# Designing a minibinder against ribosomal protein bL25

A methionine at the very beginning of the target chain marked this binding site, sitting in a loop with its flexible, greasy side chain available to a partner. The target was large ribosomal subunit protein bL25 from Syntrophomonadaceae, and the binder was a 68-residue helical miniprotein. All structures and binding effects described here came from calculation rather than experiment.

Target sequence: MALAQTLNCKKRELKTKGHRNELKRNEWVPAVLYGKGQPSVPITLGQRELIRVFNQYGSRGLFSLNIEDEKEPVIALIREIQKKPVSGDVVHIDFLTVDMTEKLTSTVSVYILGDEEVIKKGAVLQSGAKEVEVSCLPADLPDYISCDVSNLNIGDKVTVADLEVPEGVELLTDPESQVAAILAPAKAEEEETEEGEEATEEDAAEENNEE

Starting binder sequence: SENERLIEEAARRFREAARRTNSVMRMKRVMKELLREYYPKLSKRSMLRLFIILNDLMMEFMRRVASQ

The two are predicted to dock like this:
Amino acid sequence: MALAQTLNCKKRELKTKGHRNELKRNEWVPAVLYGKGQPSVPITLGQRELIRVFNQYGSRGLFSLNIEDEKEPVIALIREIQKKPVSGDVVHIDFLTVDMTEKLTSTVSVYILGDEEVIKKGAVLQSGAKEVEVSCLPADLPDYISCDVSNLNIGDKVTVADLEVPEGVELLTDPESQVAAILAPAKAEEEETEEGEEATEEDAAEENNEE
Amino acid sequence: SENERLIEEAARRFREAARRTNSVMRMKRVMKELLREYYPKLSKRSMLRLFIILNDLMMEFMRRVASQ
């Protein structure tokens, strides 16, 4: 079950472009919080806290928004993140309030387990989709979906259709999308026809041998 | 109110279960089960409040386990 990570917020006034640029210079990220049938609430978040939370827990899943001067936090998910193209800096976030009785759509990470066993076999793991889109009630939202590849052999693959999901979770990502594939190494194309190392090996071992 | 009493009951049951284990996975399951048990008995607003309370308790539990 996915937990809601805390973000501290302040209400802000809707102002000109110059005001939003000032917030960014002062390490604040503008955002909007909205719900069905309710007017939007403009808010701002601390950039350092946002980066820390996103790096540690990701930008998917539920967030508990502590709004200054409000007694209770608001549970929300991120609907959209606007980032600068090159730096990747977050410039704006749209949050959508969560209704515990309605299914939501969210993106969940897929973790590959047993990749060490694939490497030991001398095979190459080709990663596909690292995330899948799911639909579920908020209480059913998983932290992640795992995919165990430890028993797979060269030529095997895992698609989204093959993933095991918890009860109450529906996968929305194309079921034919590849999650993982086990491939032969690029250099293992042909077999050594060598039987002739027999001569060299025999010679090496016996060099002290006269033969 | 009845909703408030039910929320307090669910929180108490969470705390009692948390005393008996250090397993994060077990307590995540307990949280999910409590939400499923109590949601049919609660208003929509109280469902959200119960989630917030159990989420805070779960985060507190995880901090306790991480510090051991």

Initially, binder helix 2 covered that methionine, target M1, and formed salt bridges with target D140, D143 and E167. Helix 3 lay against target L3, A4 and Q5 and a nonpolar patch including target I75 and M100. Each mutant carried a pair of substitutions in the binder and was compared with the baseline, the best design up to that point.

## Helices 2 and 3 around the target's N-terminus

M47I/M58A, both in helix 3, came out ahead in the prediction and became the baseline. M47 had packed against target M100 and T101, which the shorter, branched isoleucine only grazed. A58 kept the methionine's contact with target L3. Neither position seemed to need a long side chain, but the contacts did not explain the gain.

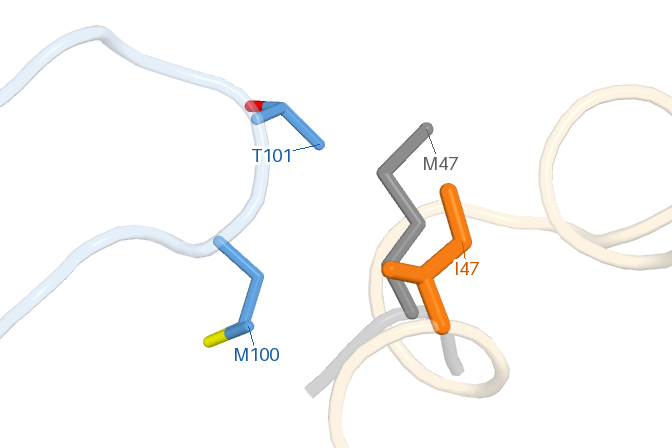
M47I beside target M100 and T101, with the old side chain in gray, the new one in orange and target residues in blue. Dashes in these pictures mark polar contacts in a single prediction; the description keeps to bonds found in a majority of the models.

K32Y/N55V was strongly disfavored by the calculation, which gave no reliable binding geometry. In the baseline, K32 of helix 2 rested on target M1, while N55 of helix 3 packed against target A4 and hydrogen-bonded to its backbone. Valine cannot form that side-chain bond, and tyrosine removed a positive charge near acidic target residues, so either could have been responsible.

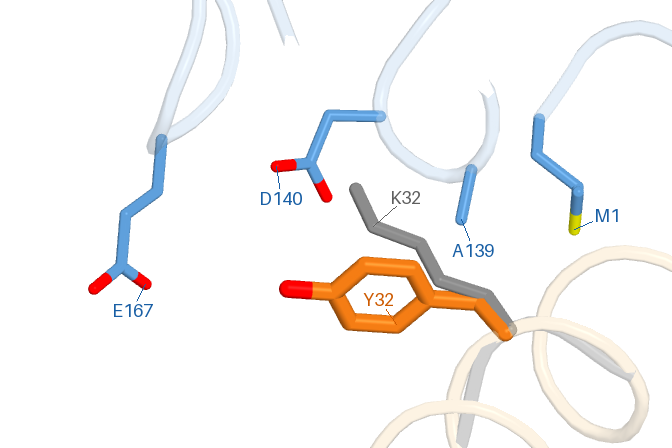
K32Y near target M1, A139, D140 and E167, with the mutant overlaid on the earlier design's pose.

N55H/M62L was a much poorer predicted binder, also without a dependable model of the complex. Binder M62, in helix 3, had only brushed target L3, making position 55 the likelier cause. Histidine can form hydrogen bonds, but its ring may not have fitted where the small asparagine amide met target A4.

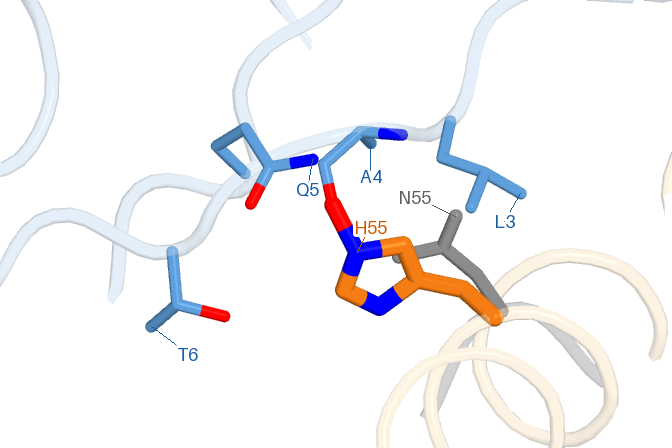
N55H with target L3, A4, Q5 and T6.

For K28G/L35E, both in helix 2, predicted affinity was far lower. Glycine gave up K28's packing on target L3 and its salt bridge with target D143, barely reaching target M1. Glutamate replaced a leucine that had covered target M1 and brought negative charge close to target D140, probably causing repulsion. Neighboring contacts rearranged, including a new hydrogen bond from binder K32 to the backbone of target A139, without offsetting the damage.

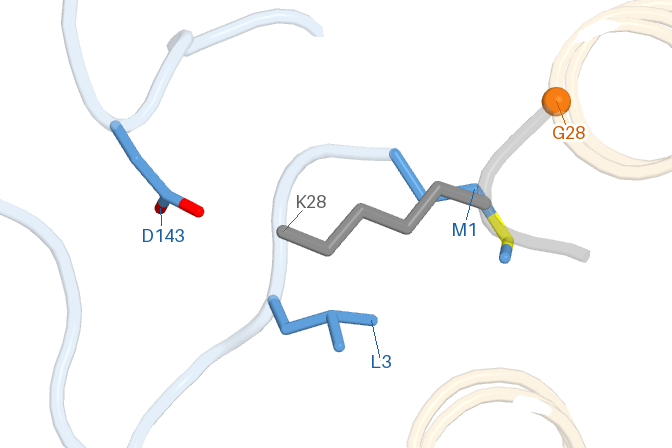
K28G with target M1, L3 and D143.

K44R/M59Q, both in helix 3, left predicted binding about the same, and the baseline stayed. Arginine preserved the lysine's salt bridge with target D99 and hydrogen-bonded to target T101, where lysine had packed. Q59 still lay against target L3, exchanging packing on target Q5 for a hydrogen bond to the backbone of target A4. Extra polar contacts brought no clear benefit, perhaps because water competes well for them.

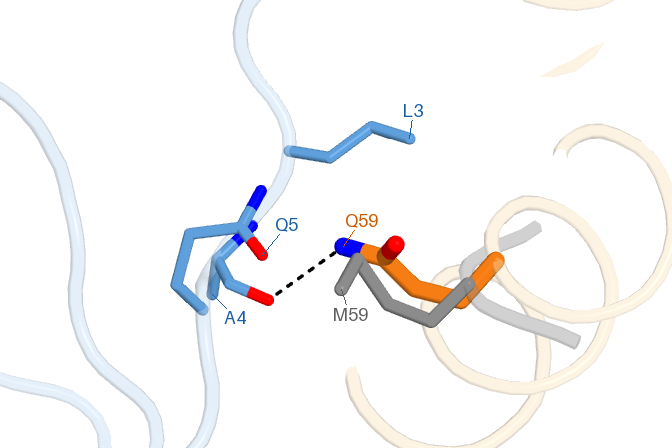
M59Q with target L3, A4 and Q5.

## Helix 3 from target I75 to A4, and the acidic rim

A11V/L48Y was predicted to boost binding, and both substitutions were carried forward. In the baseline, L48 of helix 3 packed on target M100. Tyrosine kept that contact, packed on target I75 and hydrogen-bonded to its backbone, while binder I52 gained contact with target E72. A ring tipped with a hydroxyl suits a greasy surface bordered by an accessible backbone. Position 11, in helix 1, had no lasting target contact before or after, so Y48 was the more plausible contributor, though it was not tested alone.

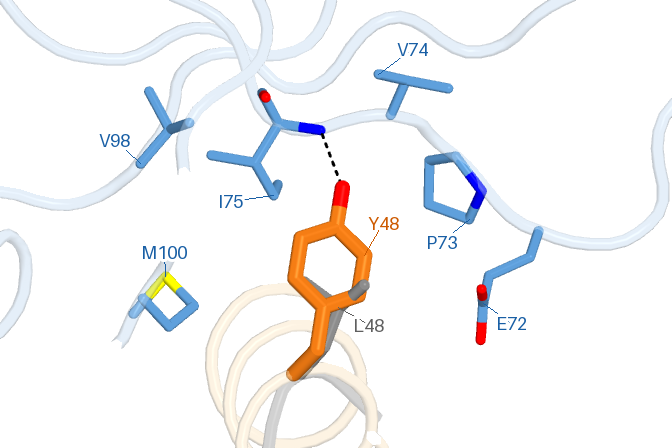
L48Y among target E72, P73, V74, I75, V98 and M100.

R36I/N55Y came out far behind in the prediction, with no trustworthy placement on the target. R36, in helix 2, had formed salt bridges with target D140 and E167 and a hydrogen bond to the latter's backbone. Isoleucine could supply none of these, and tyrosine put a bulky ring where N55 had bonded to target A4.

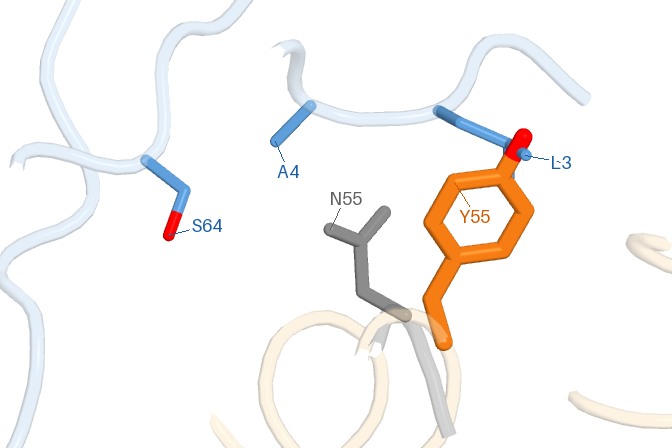
N55Y near target L3, A4 and S64, with the mutant superimposed on the earlier design's pose.

R49A/N55Y was predicted to diminish binding sharply, and its pose was likewise uncertain. R49, in helix 3, had made only glancing contact with target E72, so alanine removed little from the interface. The shared N55Y was the simplest explanation for this result and the previous one.

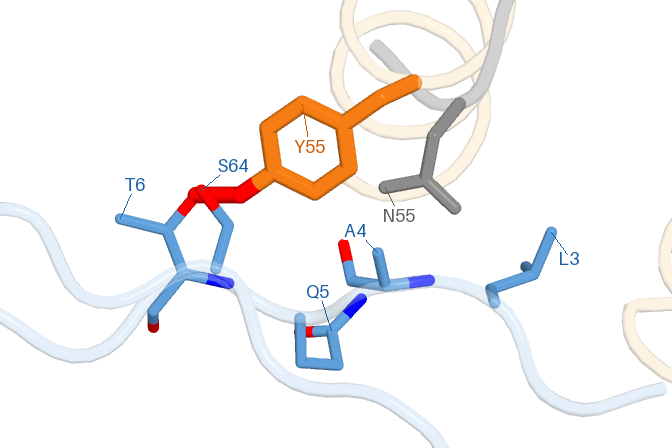
N55Y with target L3, A4, Q5, T6 and S64.

Y48T/M59E was a poorer predicted binder. Threonine still reached target M100 but lost both the packing and the hydrogen bond at target I75, and binder I52 lost contact with target E72. E59 traded packing on target L3 and Q5 for a hydrogen bond to target T6. The result fitted a useful role for the tyrosine's reach, although the glutamate may also have carried a cost.

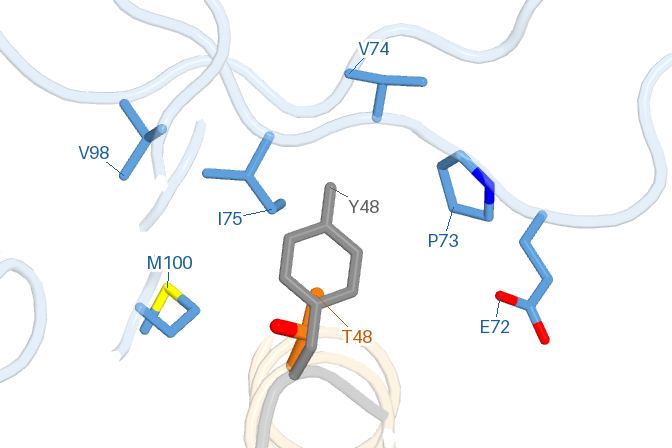
Y48T among target E72, P73, V74, I75, V98 and M100.

With K32R/K44R, predicted affinity was essentially unchanged, and the baseline was kept. R32 stayed on target M1 while adding a salt bridge with target D140 and a hydrogen bond to the backbone of target E167. R44 retained packing on target T101 and added a hydrogen bond to it. Lysine and arginine, both long and positive, appeared interchangeable here.

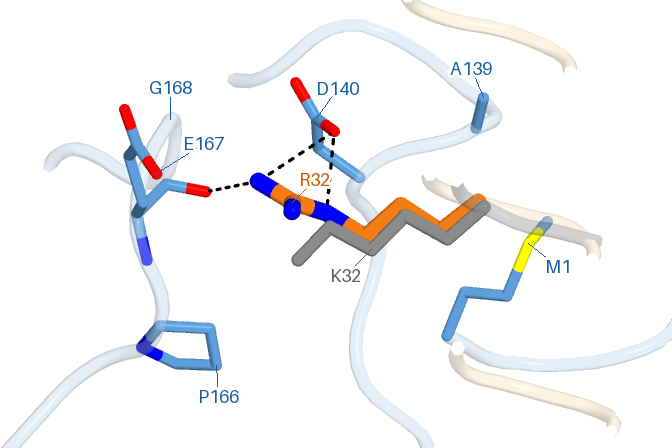
K32R with target M1, A139, D140, P166, E167 and G168.

The calculation heavily disfavored L35Y/N55T. Y35 packed on target M1 and A139 as leucine had, while T55 packed on target L3 and A4 but lacked the asparagine's backbone hydrogen bond. Elsewhere, binder F51 and M59 gained contacts with target A139 and Y57, respectively, but binder K28 lost target L3 and D143, and I52 lost target E72. Either the larger ring or the missing bond could have shifted the helices.

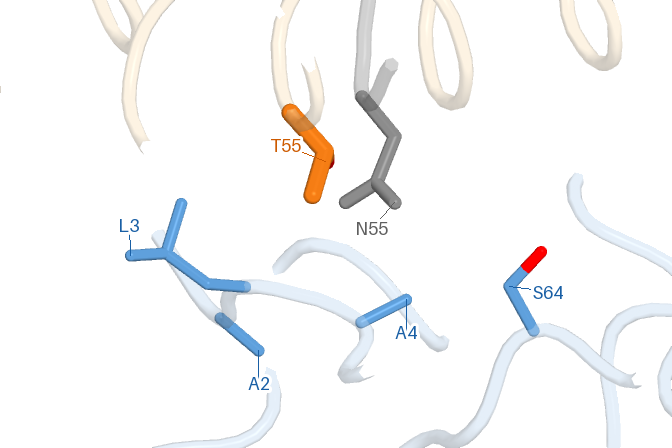
N55T with target A2, L3, A4 and S64.

## The helix 2 face and the surface near target T101

R36S/M59I came out roughly level in the prediction and was not adopted. Serine lost all of the arginine's interactions with target D140 and E167. I59 merely skimmed target L3 through T6, where methionine had packed on L3 and Q5, and binder M62 gained packing on target Y57. The R36 salt bridges thus seemed dispensable, which further implicated N55Y in the earlier R36I/N55Y result.

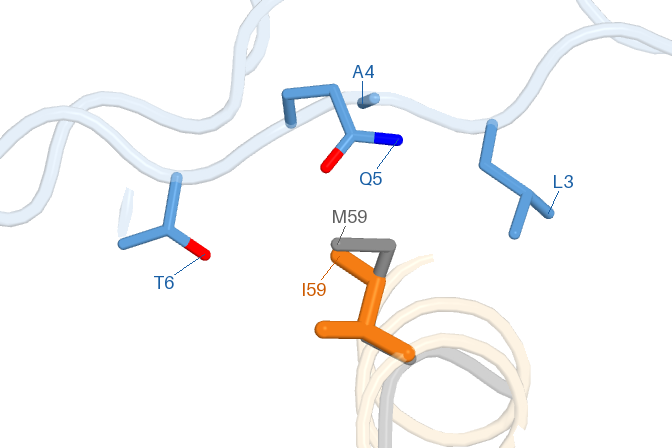
M59I with target L3, A4, Q5 and T6.

K28V/Y39V, both in helix 2, had much lower predicted affinity. V28 packed on target M1 and L3 but could not replace the salt bridge with target D143. Y39 had lightly touched target M100 and A139, whereas valine made no persistent contact, and binder I52 again lost target E72. Together with the K28G mutant, this suggested that the charge at position 28 mattered, though neither mutant isolated it.

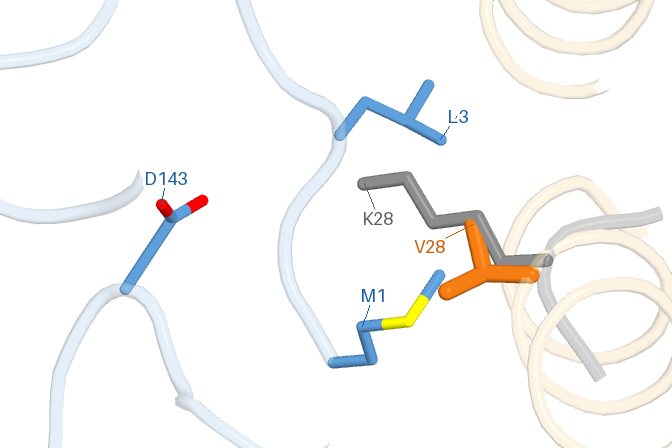
K28V with target M1, L3 and D143.

K32V/K44S fell well behind in the prediction, and no convincing complex emerged. The lysines had packed on target M1 and T101, respectively. Since arginines had been tolerated at both positions, the loss of length or positive charge at one or both was a reasonable explanation.

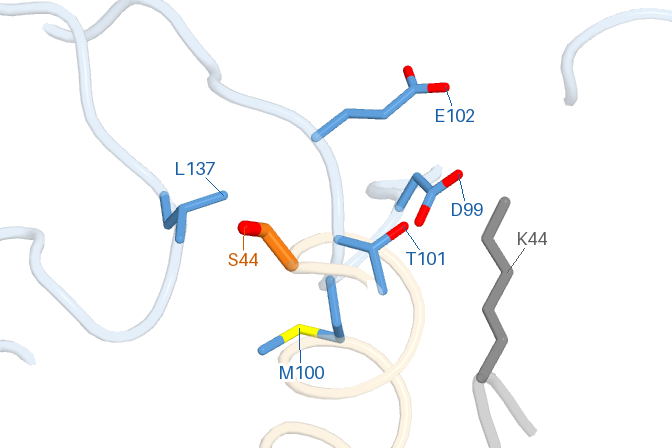
K44S near target D99, M100, T101, E102 and L137, with the mutant laid over the earlier design's pose.

Y39L/M62Q was favored by the calculation and became the baseline. L39 packed against target T101, replacing the tyrosine's faint contacts with target M100 and A139. Binder I47 gained packing on target M100, while binder M31 lost target L3. Q62, like the methionine, only brushed target L3 and Y57. Leucine may have fitted where tyrosine sat loosely and valine fell short, but a contribution from Q62 could not be excluded.

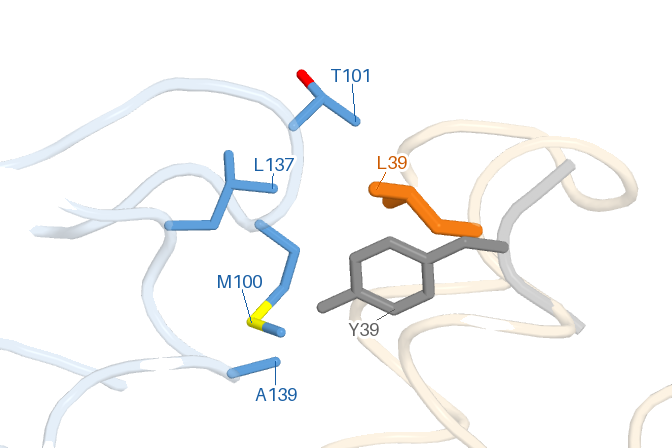
Y39L with target M100, T101, L137 and A139.

## The interface as a whole

The best design carried A11V/Y39L/M47I/L48Y/M58A/M62Q. It was a far better predicted binder than the starting design, with a confidently modelled interface.

Final binder sequence: SENERLIEEAVRRFREAARRTNSVMRMKRVMKELLREYLPKLSKRSIYRLFIILNDLAMEFQRRVASQ

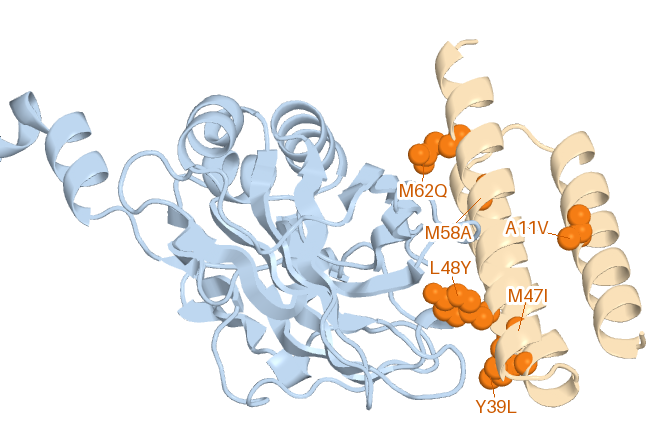
The final complex, with the target in pale blue, the binder in pale orange and side chains that differ from the start as orange spheres.

The predictions favored a nonpolar center anchored to the target's backbone. On helix 3, that meant the small amide of N55 at target A4 and the ring and hydroxyl of Y48 at target I75. Binder F51 and I52 packed between these anchors, and M31 covered target M1, though none of the three was varied. On helix 2, the calculation preferred leucine at position 35, over target M1, and at position 39, against target T101.

Around that center, the predictions favored long, positive side chains: binder K28 toward target D143, and lysine or arginine at binder positions 32 and 44. Binder positions 36, 58 and 59 appeared more forgiving. With the caution that substitutions always came in pairs, the predictions argued against replacing N55, shortening Y48, exchanging those lysines for uncharged residues, or placing an acid near target D140.